# Mutating an antibody Fv against an HMA domain

The binder, an antibody Fv, covers a mostly helical surface of an HMA domain-containing protein, along with the adjoining loops. This surface mixes lysine, arginine and glutamate side chains with small alanines, an isoleucine and a loop proline.

Target sequence: MQVQVEGMSCGHCVKAVTRAIIERDPNAKVNVDLGAGSVDVQSGLSAAEVSAAITEAGYTVRGTQT

Starting Fv: VH: EVQLLESGGGLVQPGGSLRLSCAASGFTFSDDDMSWVRQAPGKGLEWVSSIWVGGSRTYYADSVKGRFTISRDNSKNTLYLQMNSLRAEDTAVYYCARDAFYDSDNPKYEGVWGQGTTVTVSS VL: QAVLTQPASLSASPGASASLTCTLRSGINVGRRIIYWYQQKPGSPPQYLLRYHSDSFKQQGSGVPSRFSGSKDASANAGILLISGLQSEDEADYYCMIYRYLREVFGGGTKLTVL

This is the structural model for those sequences.
Amino acid sequence: MQVQVEGMSCGHCVKAVTRAIIERDPNAKVNVDLGAGSVDVQSGLSAAEVSAAITEAGYTVRGTQT
Amino acid sequence: EVQLLESGGGLVQPGGSLRLSCAASGFTFSDDDMSWVRQAPGKGLEWVSSIWVGGSRTYYADSVKGRFTISRDNSKNTLYLQMNSLRAEDTAVYYCARDAFYDSDNPKYEGVWGQGTTVTVSS
Amino acid sequence: QAVLTQPASLSASPGASASLTCTLRSGINVGRRIIYWYQQKPGSPPQYLLRYHSDSFKQQGSGVPSRFSGSKDASANAGILLISGLQSEDEADYYCMIYRYLREVFGGGTKLTVL
Repeated sequence: MQVQVEGMSCGHCVKAVTRAIIERDPNAKVNVDLGAGSVDVQSGLSAAEVSAAITEAGYTVRGTQT
Repeated sequence: EVQLLESGGGLVQPGGSLRLSCAASGFTFSDDDMSWVRQAPGKGLEWVSSIWVGGSRTYYADSVKGRFTISRDNSKNTLYLQMNSLRAEDTAVYYCARDAFYDSDNPKYEGVWGQGTTVTVSS
Repeated sequence: QAVLTQPASLSASPGASASLTCTLRSGINVGRRIIYWYQQKPGSPPQYLLRYHSDSFKQQGSGVPSRFSGSKDASANAGILLISGLQSEDEADYYCMIYRYLREVFGGGTKLTVL
């Protein structure tokens, strides 16, 4: 799934978002595109669960594409 | 052997300051995230603060935010905790710890704890 | 409500098994969390025991005996530390921990007494 995320401006944001998802699904594959403001997630987590993880990392979710 | 050794504890009056140090050896300190965890006498473990590799991010418990500052010097393999505006409730053994967060690139990665240093805040 | 709740104490006989629970707050799904476990003997620092997410994603700490294992009880929303074949040296305090909001969150700990 792809998630659009506001406020990701640096590499430390990549680690924060990745860890928030991994702590819920250690099998997840996470790719952050800082230029596009998007996060690609391959996981058993639902779109709602991924959005909650990103919100816990301190970022705003703008939308999801499954 | 991975070792963490804390120092800088002592007796201090309320409102005072202390700086804790943690000397690290037996691993590549610059590659790992680090934490401080404290334990008040007869109480459980309380996470205090964490610092990520390169000092890129710091996190604090609400009880210490604004009063404590975590830092690291990778050239000295040393973690620090600057504690200002100390209160009686800050009395505890303070442990230095290598962060335990699961690492998918190293599944055998595990956290490590120091021996602790005692801070007593008392009039 | 506490994020992690552990019973304050538990007693068991030598050679028996002890099942130590770590119950997560309502709204945090134990099935989605890596549960970290630590042992602390009197006068000593805590020591890492193991972490458990699932049978396919778990790790035993270096030098930790195989009689220590992790599991979960989904119906109770709890992580479980199982200690089989209890020995007198297993008498200690046991803490669970999870990461939440990228921060470490500890349970209150369980004092295990081996009678």

All structures and outcomes here come from a structural model, so they are plausible predictions that no experiment has checked. Numbering is sequential along each chain and follows no antibody scheme. Binder residues carry a VH or VL label, and unlabelled residues belong to the target.

At the start, VH covers the helix from H12 to E23 and reaches Y59. VL shares that helix and extends to R24, P26, L45, E49, E56 and A57. Each mutant is made from, and compared with, the best design so far, called the parent.

## 1. VH S104P

VH S104, in CDR-H3, has no steady contact with the target. Following VH S104P, the complex shows improved predicted binding. The proline only grazes I22, but nearby VH Y102 now packs against that residue. Proline restricts the backbone, so it may hold the loop in a shape that presents the tyrosine. This mutant becomes the parent.

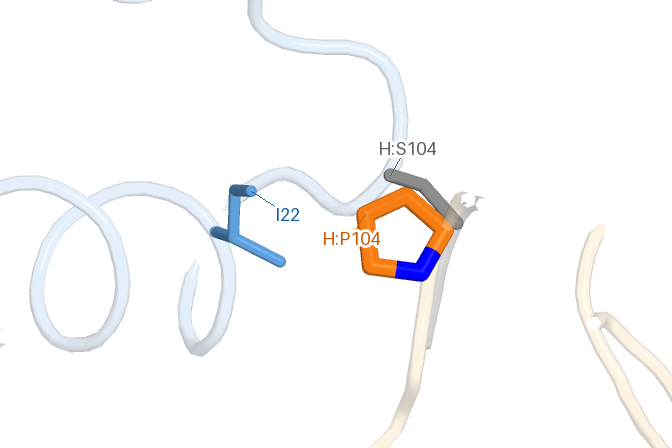
VH S104P beside I22, with the old side chain in gray, the new one in orange and the target in blue. Throughout, dashed lines are the polar contacts of just the one model drawn; only those that persist from model to model count as bonds in the text.

## 2. VL R33M

VL R33, in CDR-L1, forms a salt bridge with E56 while lying near the like charge of R24. VL R33M yields a far looser binder in the model, and no reliable pose emerges. Losing the salt bridge probably costs more than relieving the repulsion gains.

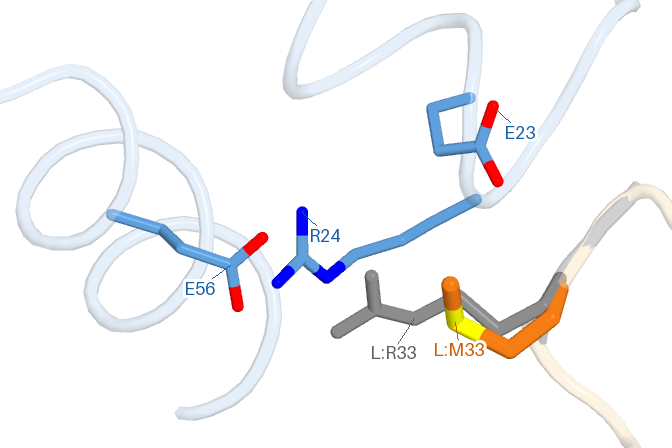
VL R33M laid onto the parent's pose, with E23, R24 and E56.

## 3. VL Y101W

VL Y101, in CDR-L3, rests against E56 and makes a backbone hydrogen bond to it. If VL Y101W is engineered in, the target is expected to find the Fv a much looser partner. The model cannot place this mutant with confidence. The larger indole may not fit while the backbone stays within reach of E56.

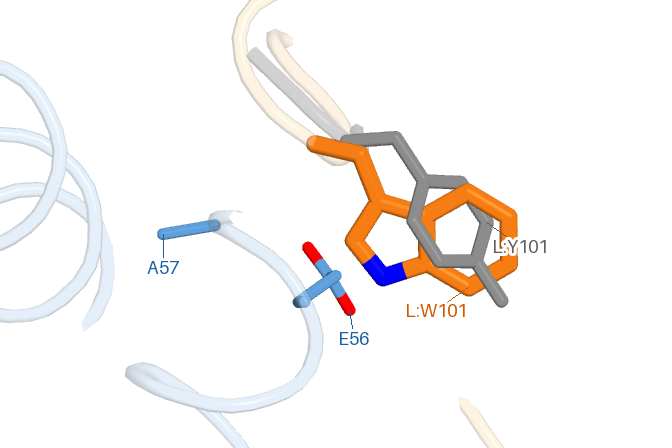
VL Y101W laid onto the parent's pose, with E56 and A57.

## 4. VH F101D

VH F101, in CDR-H3, lies across R19, I22 and E23. Following VH F101D, the target is predicted to be bound far worse than by the parent, and the pose is uncertain. The likely cause is that aspartate gives up the ring's broad packing surface and brings a negative charge near E23.

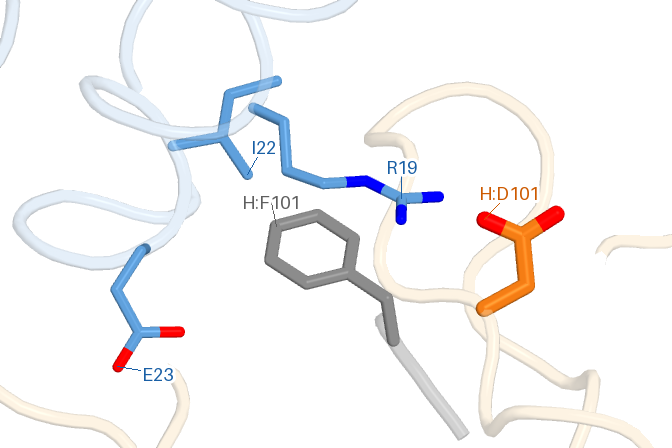
VH F101D laid onto the parent's pose, with R19, I22 and E23.

## 5. VH W52S

VH W52, in CDR-H2, packs against K15 and A16. If VH W52S is introduced, the computed verdict for binding is severe impairment, with no dependable pose. Serine is probably too small to cover the alanine and the lysine's hydrocarbon stem.

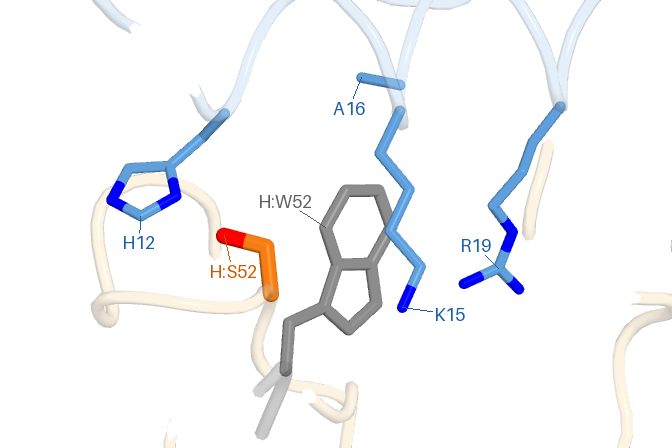
VH W52S with H12, K15, A16 and R19.

## 6. VH D33E

VH D33, in CDR-H1, forms salt bridges with K15 and R19. Following VH D33E, the modelled complex shows greatly impaired binding. Glutamate keeps the bridges, and VH V53 and VH R57 gain packing on H12 and Y59, respectively. However, VL H53 and VL Y101 lose their hydrogen bonds, and VL L102 leaves A16. The extra methylene may push the target out of register with VL.

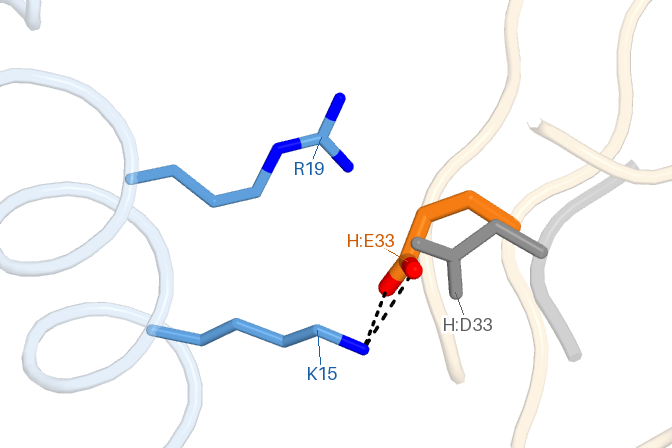
VH D33E with K15 and R19.

## 7. VL L102F

VL L102, in CDR-L3, sits among A16, R19, A20 and A57. VL L102F, applied to the parent, is predicted to yield a much looser binder, whose placement is unresolved. This alanine-rich patch probably leaves too little room for a rigid ring.

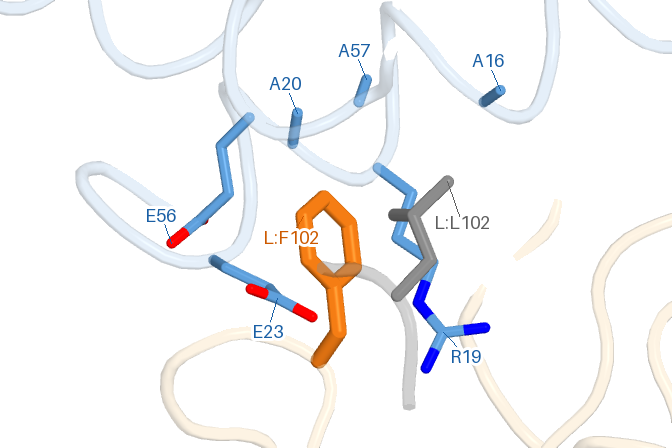
VL L102F with A16, R19, A20, E23, E56 and A57.

## 8. VL L102I

The same leucine, packed against the alanines and R19, is exchanged for its isomer. With VL L102I built in, the target is expected to find the Fv a far looser partner. Again no trustworthy pose appears. Size and hydrophobicity hardly change, which suggests that the position of the branch matters.

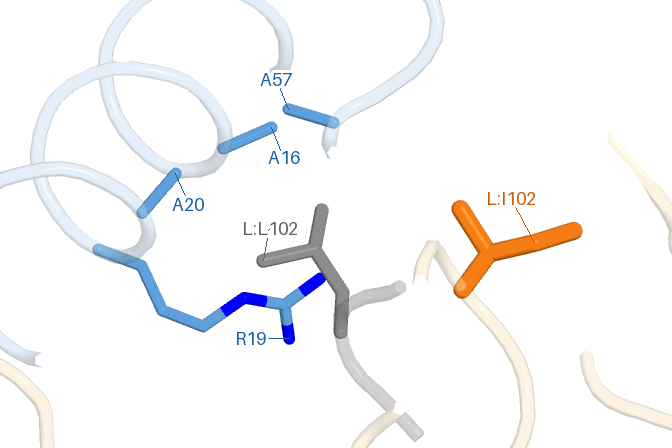
VL L102I with A16, R19, A20 and A57.

## 9. VH F101E

Glutamate replaces the VH ring that covers R19, I22 and E23. Following VH F101E, the model has the target bound much worse than by the parent and settles on no clear pose. Together with the aspartate result, this suggests that a possible charge pair with R19 cannot replace nonpolar packing.

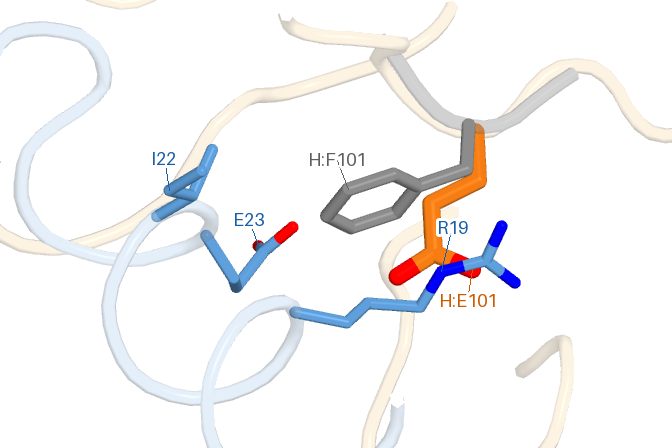
VH F101E laid onto the parent's pose, with R19, I22 and E23.

## 10. VH Y102W

VH Y102, in CDR-H3, touches I22 and P26. If VH Y102W is introduced, the predicted verdict is impairment. Tryptophan keeps I22 but loses P26, and the pose shifts. VH gains packing at H12 and Y59, while VH D33 and VH W52 release K15 and VH F101 leaves I22. The bigger ring seems to fit only by displacing useful contacts.

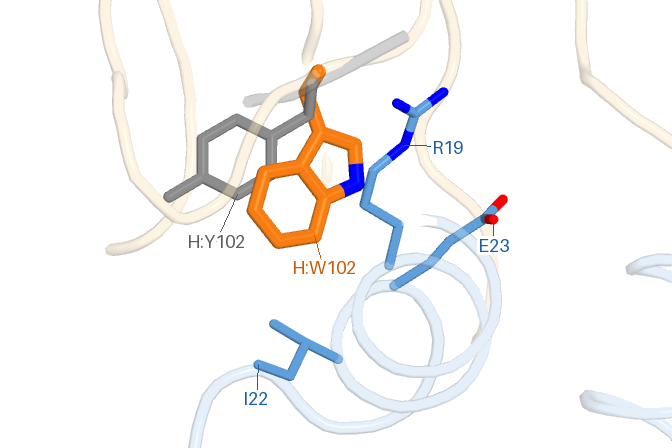
VH Y102W with R19, I22 and E23, the parent laid onto the mutant's pose.

## 11. VL H53S

VL H53, in CDR-L2, hydrogen-bonds to the backbone of R24 and leans on P26. Following VL H53S, the complex shows sharply impaired binding in the model. Serine still touches P26 but lacks the hydrogen bond, probably because it is too short. VL R33 and VL Y101 also lose their polar links to E56, and new backbone hydrogen bonds from CDR-L3 to E23 apparently do not compensate.

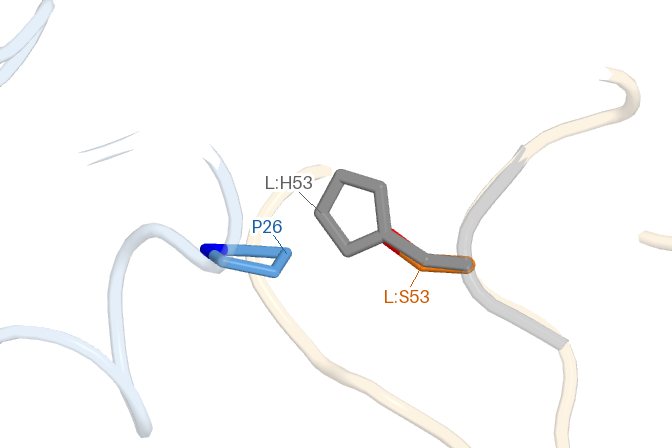
VL H53S with P26, the parent laid onto the mutant's pose.

## 12. VH D33I

A nonpolar side chain replaces the VH aspartate that pairs with K15 and R19. VH D33I yields a binder predicted to be looser. Isoleucine only brushes those residues. Contacts appear at R19, H12 and A57, while others at I22, R24 and E56 disappear. The lost salt bridges probably contribute, but the penalty is milder than with glutamate, so side-chain length may matter as well as charge.

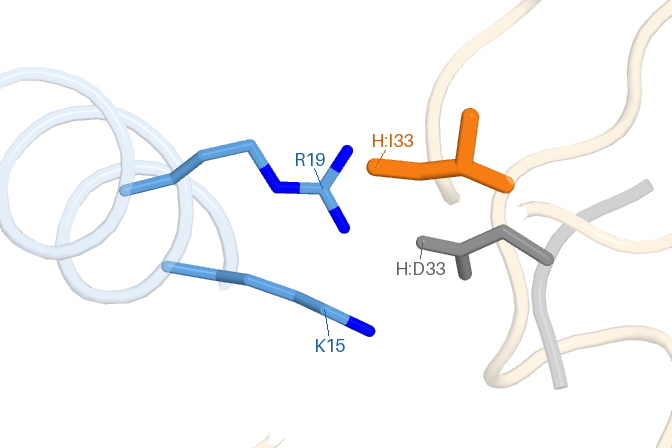
VH D33I with K15 and R19.

## 13. VL F57H

VL F57, in CDR-L2, rests on P26. If VL F57H is engineered in, the target is expected to find the Fv a tighter partner. Histidine keeps the same packing, so the contacts do not explain the gain, although a smaller, polar ring may suit a loop that also carries D25 and N27. The mutation joins VH S104P in the parent.

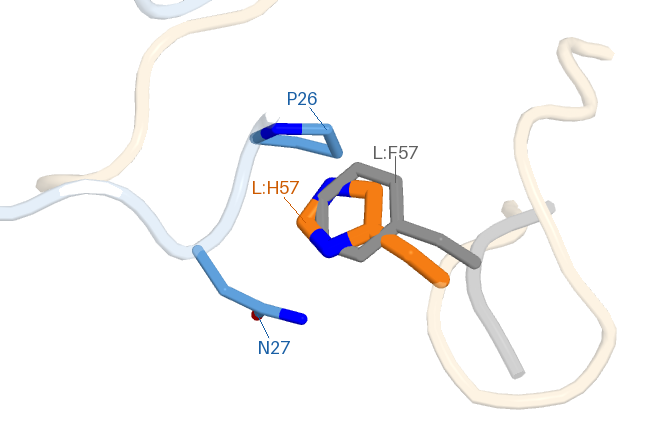
VL F57H with P26 and N27.

## 14. VL R33N

In the new parent, VL R33 still pairs with E56 and lies near R24. Following VL R33N, the target is predicted to be bound far worse. Asparagine hydrogen-bonds to R24, as does the backbone of VL Y99, but the E56 bridge is gone. VL R32 and VL H53 lose their hold on R24, and VL R100 brings another positive charge near it. A neutral hydrogen bond seems a poor substitute for the charge pair.

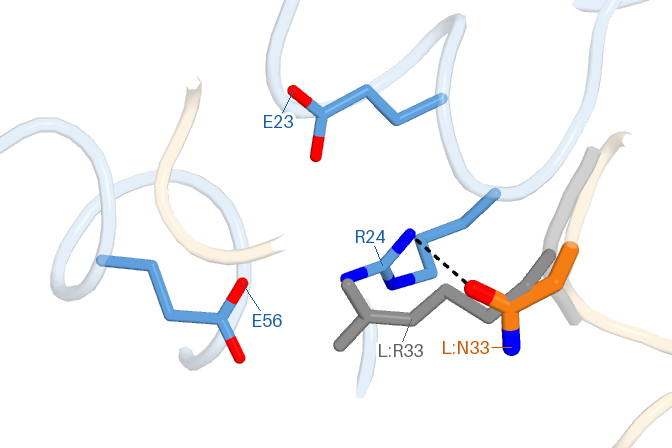
VL R33N with E23, R24 and E56.

## 15. VL I34F

In this parent, VL I34 of CDR-L1 packs against E23 and hydrogen-bonds to it through the backbone. If VL I34F is introduced, the computed verdict is improvement. Phenylalanine packs against P26 instead, and VL H53 gains a hydrogen bond to the backbone of E23. Fuller coverage of the proline plausibly outweighs the packing lost between VH F101 and I22 and between VL L102 and R19. This mutant becomes the parent.

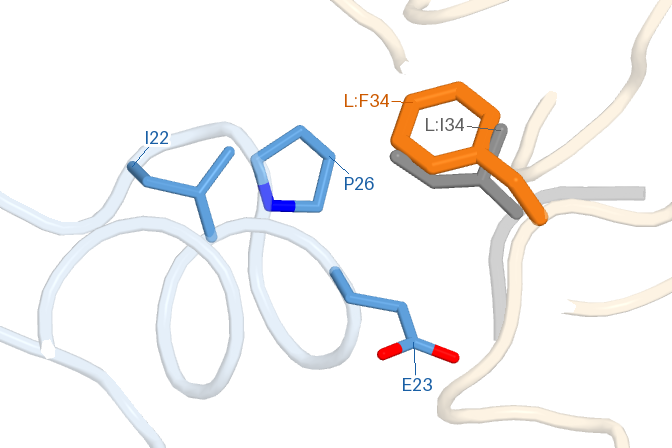
VL I34F with I22, E23 and P26.

## 16. VL R33Y

VL R33, still near R24, now packs against E23 and forms salt bridges with E23 and E56. Following VL R33Y, the complex shows heavily impaired predicted binding. Tyrosine lies against R24 and bridges neither glutamate. The VH contacts also rearrange, with VH D33 and VH W52 losing K15. As with methionine and asparagine, the missing positive charge is the likely cause.

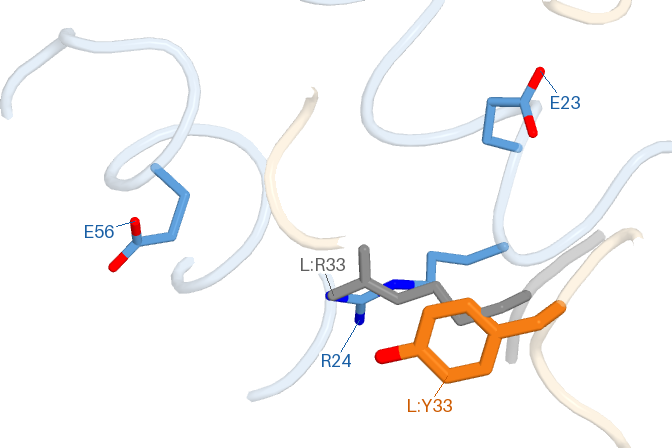
VL R33Y with E23, R24 and E56.

## 17. VL L102I

This mutation returns in a parent that has gained VL F57H + VL I34F, where the leucine touches A16, A20 and A57. Applied here, VL L102I yields a looser binder in the model. Isoleucine merely skims R19, VL Y101 takes over A16 and A57, and VL R100 pairs with E56, while VH R57 loses its hydrogen bond to Y59. These substitute contacts may explain the smaller penalty this time, but leucine's shape still appears to fit better.

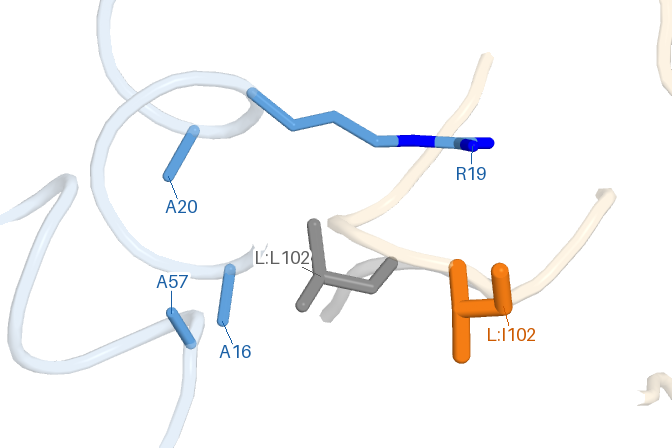
VL L102I in the later parent, with A16, R19, A20 and A57.

## What the target asks of a binder

The best design is VH S104P + VL I34F + VL F57H. It is predicted to bind far better than the starting Fv, and its interface is modelled with confidence.

Final Fv: VH: EVQLLESGGGLVQPGGSLRLSCAASGFTFSDDDMSWVRQAPGKGLEWVSSIWVGGSRTYYADSVKGRFTISRDNSKNTLYLQMNSLRAEDTAVYYCARDAFYDPDNPKYEGVWGQGTTVTVSS VL: QAVLTQPASLSASPGASASLTCTLRSGINVGRRFIYWYQQKPGSPPQYLLRYHSDSHKQQGSGVPSRFSGSKDASANAGILLISGLQSEDEADYYCMIYRYLREVFGGGTKLTVL

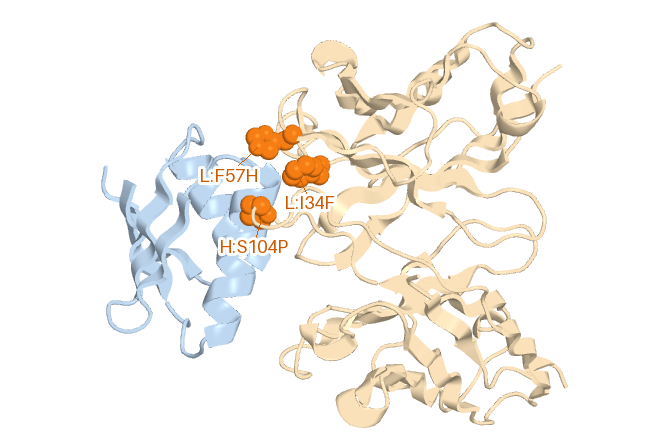
The final complex, with the target in pale blue, the binder in pale orange and the side chains that differ from the start as orange spheres.

The predictions favor matched charges on the helices. K15 and R19 take a short acid at VH D33, with the untested VH D99 also pairing with R19. E23 and E56 take an arginine at VL R33, despite nearby R24. The favored packing comes from VH W52 over K15 and A16, VH F101 over R19 and E23, VL Y101 against E56, and VL L102 on the alanine patch.

Around P26, the predictions favor rings: VL F34, VL H53, VL H57 and VH Y102, the last perhaps positioned by VH P104. In the final model the histidines also supply hydrogen bonds, VL H53 to the backbone of E23 and R24, and VL H57 to N27.

The predictions argue against neutral residues at VL R33, acids at VH F101, a longer or nonpolar side chain at VH D33, and serine at VH W52 or VL H53. They also disfavor several conservative-looking swaps: tryptophan at VL Y101 or VH Y102, and isoleucine or phenylalanine at VL L102.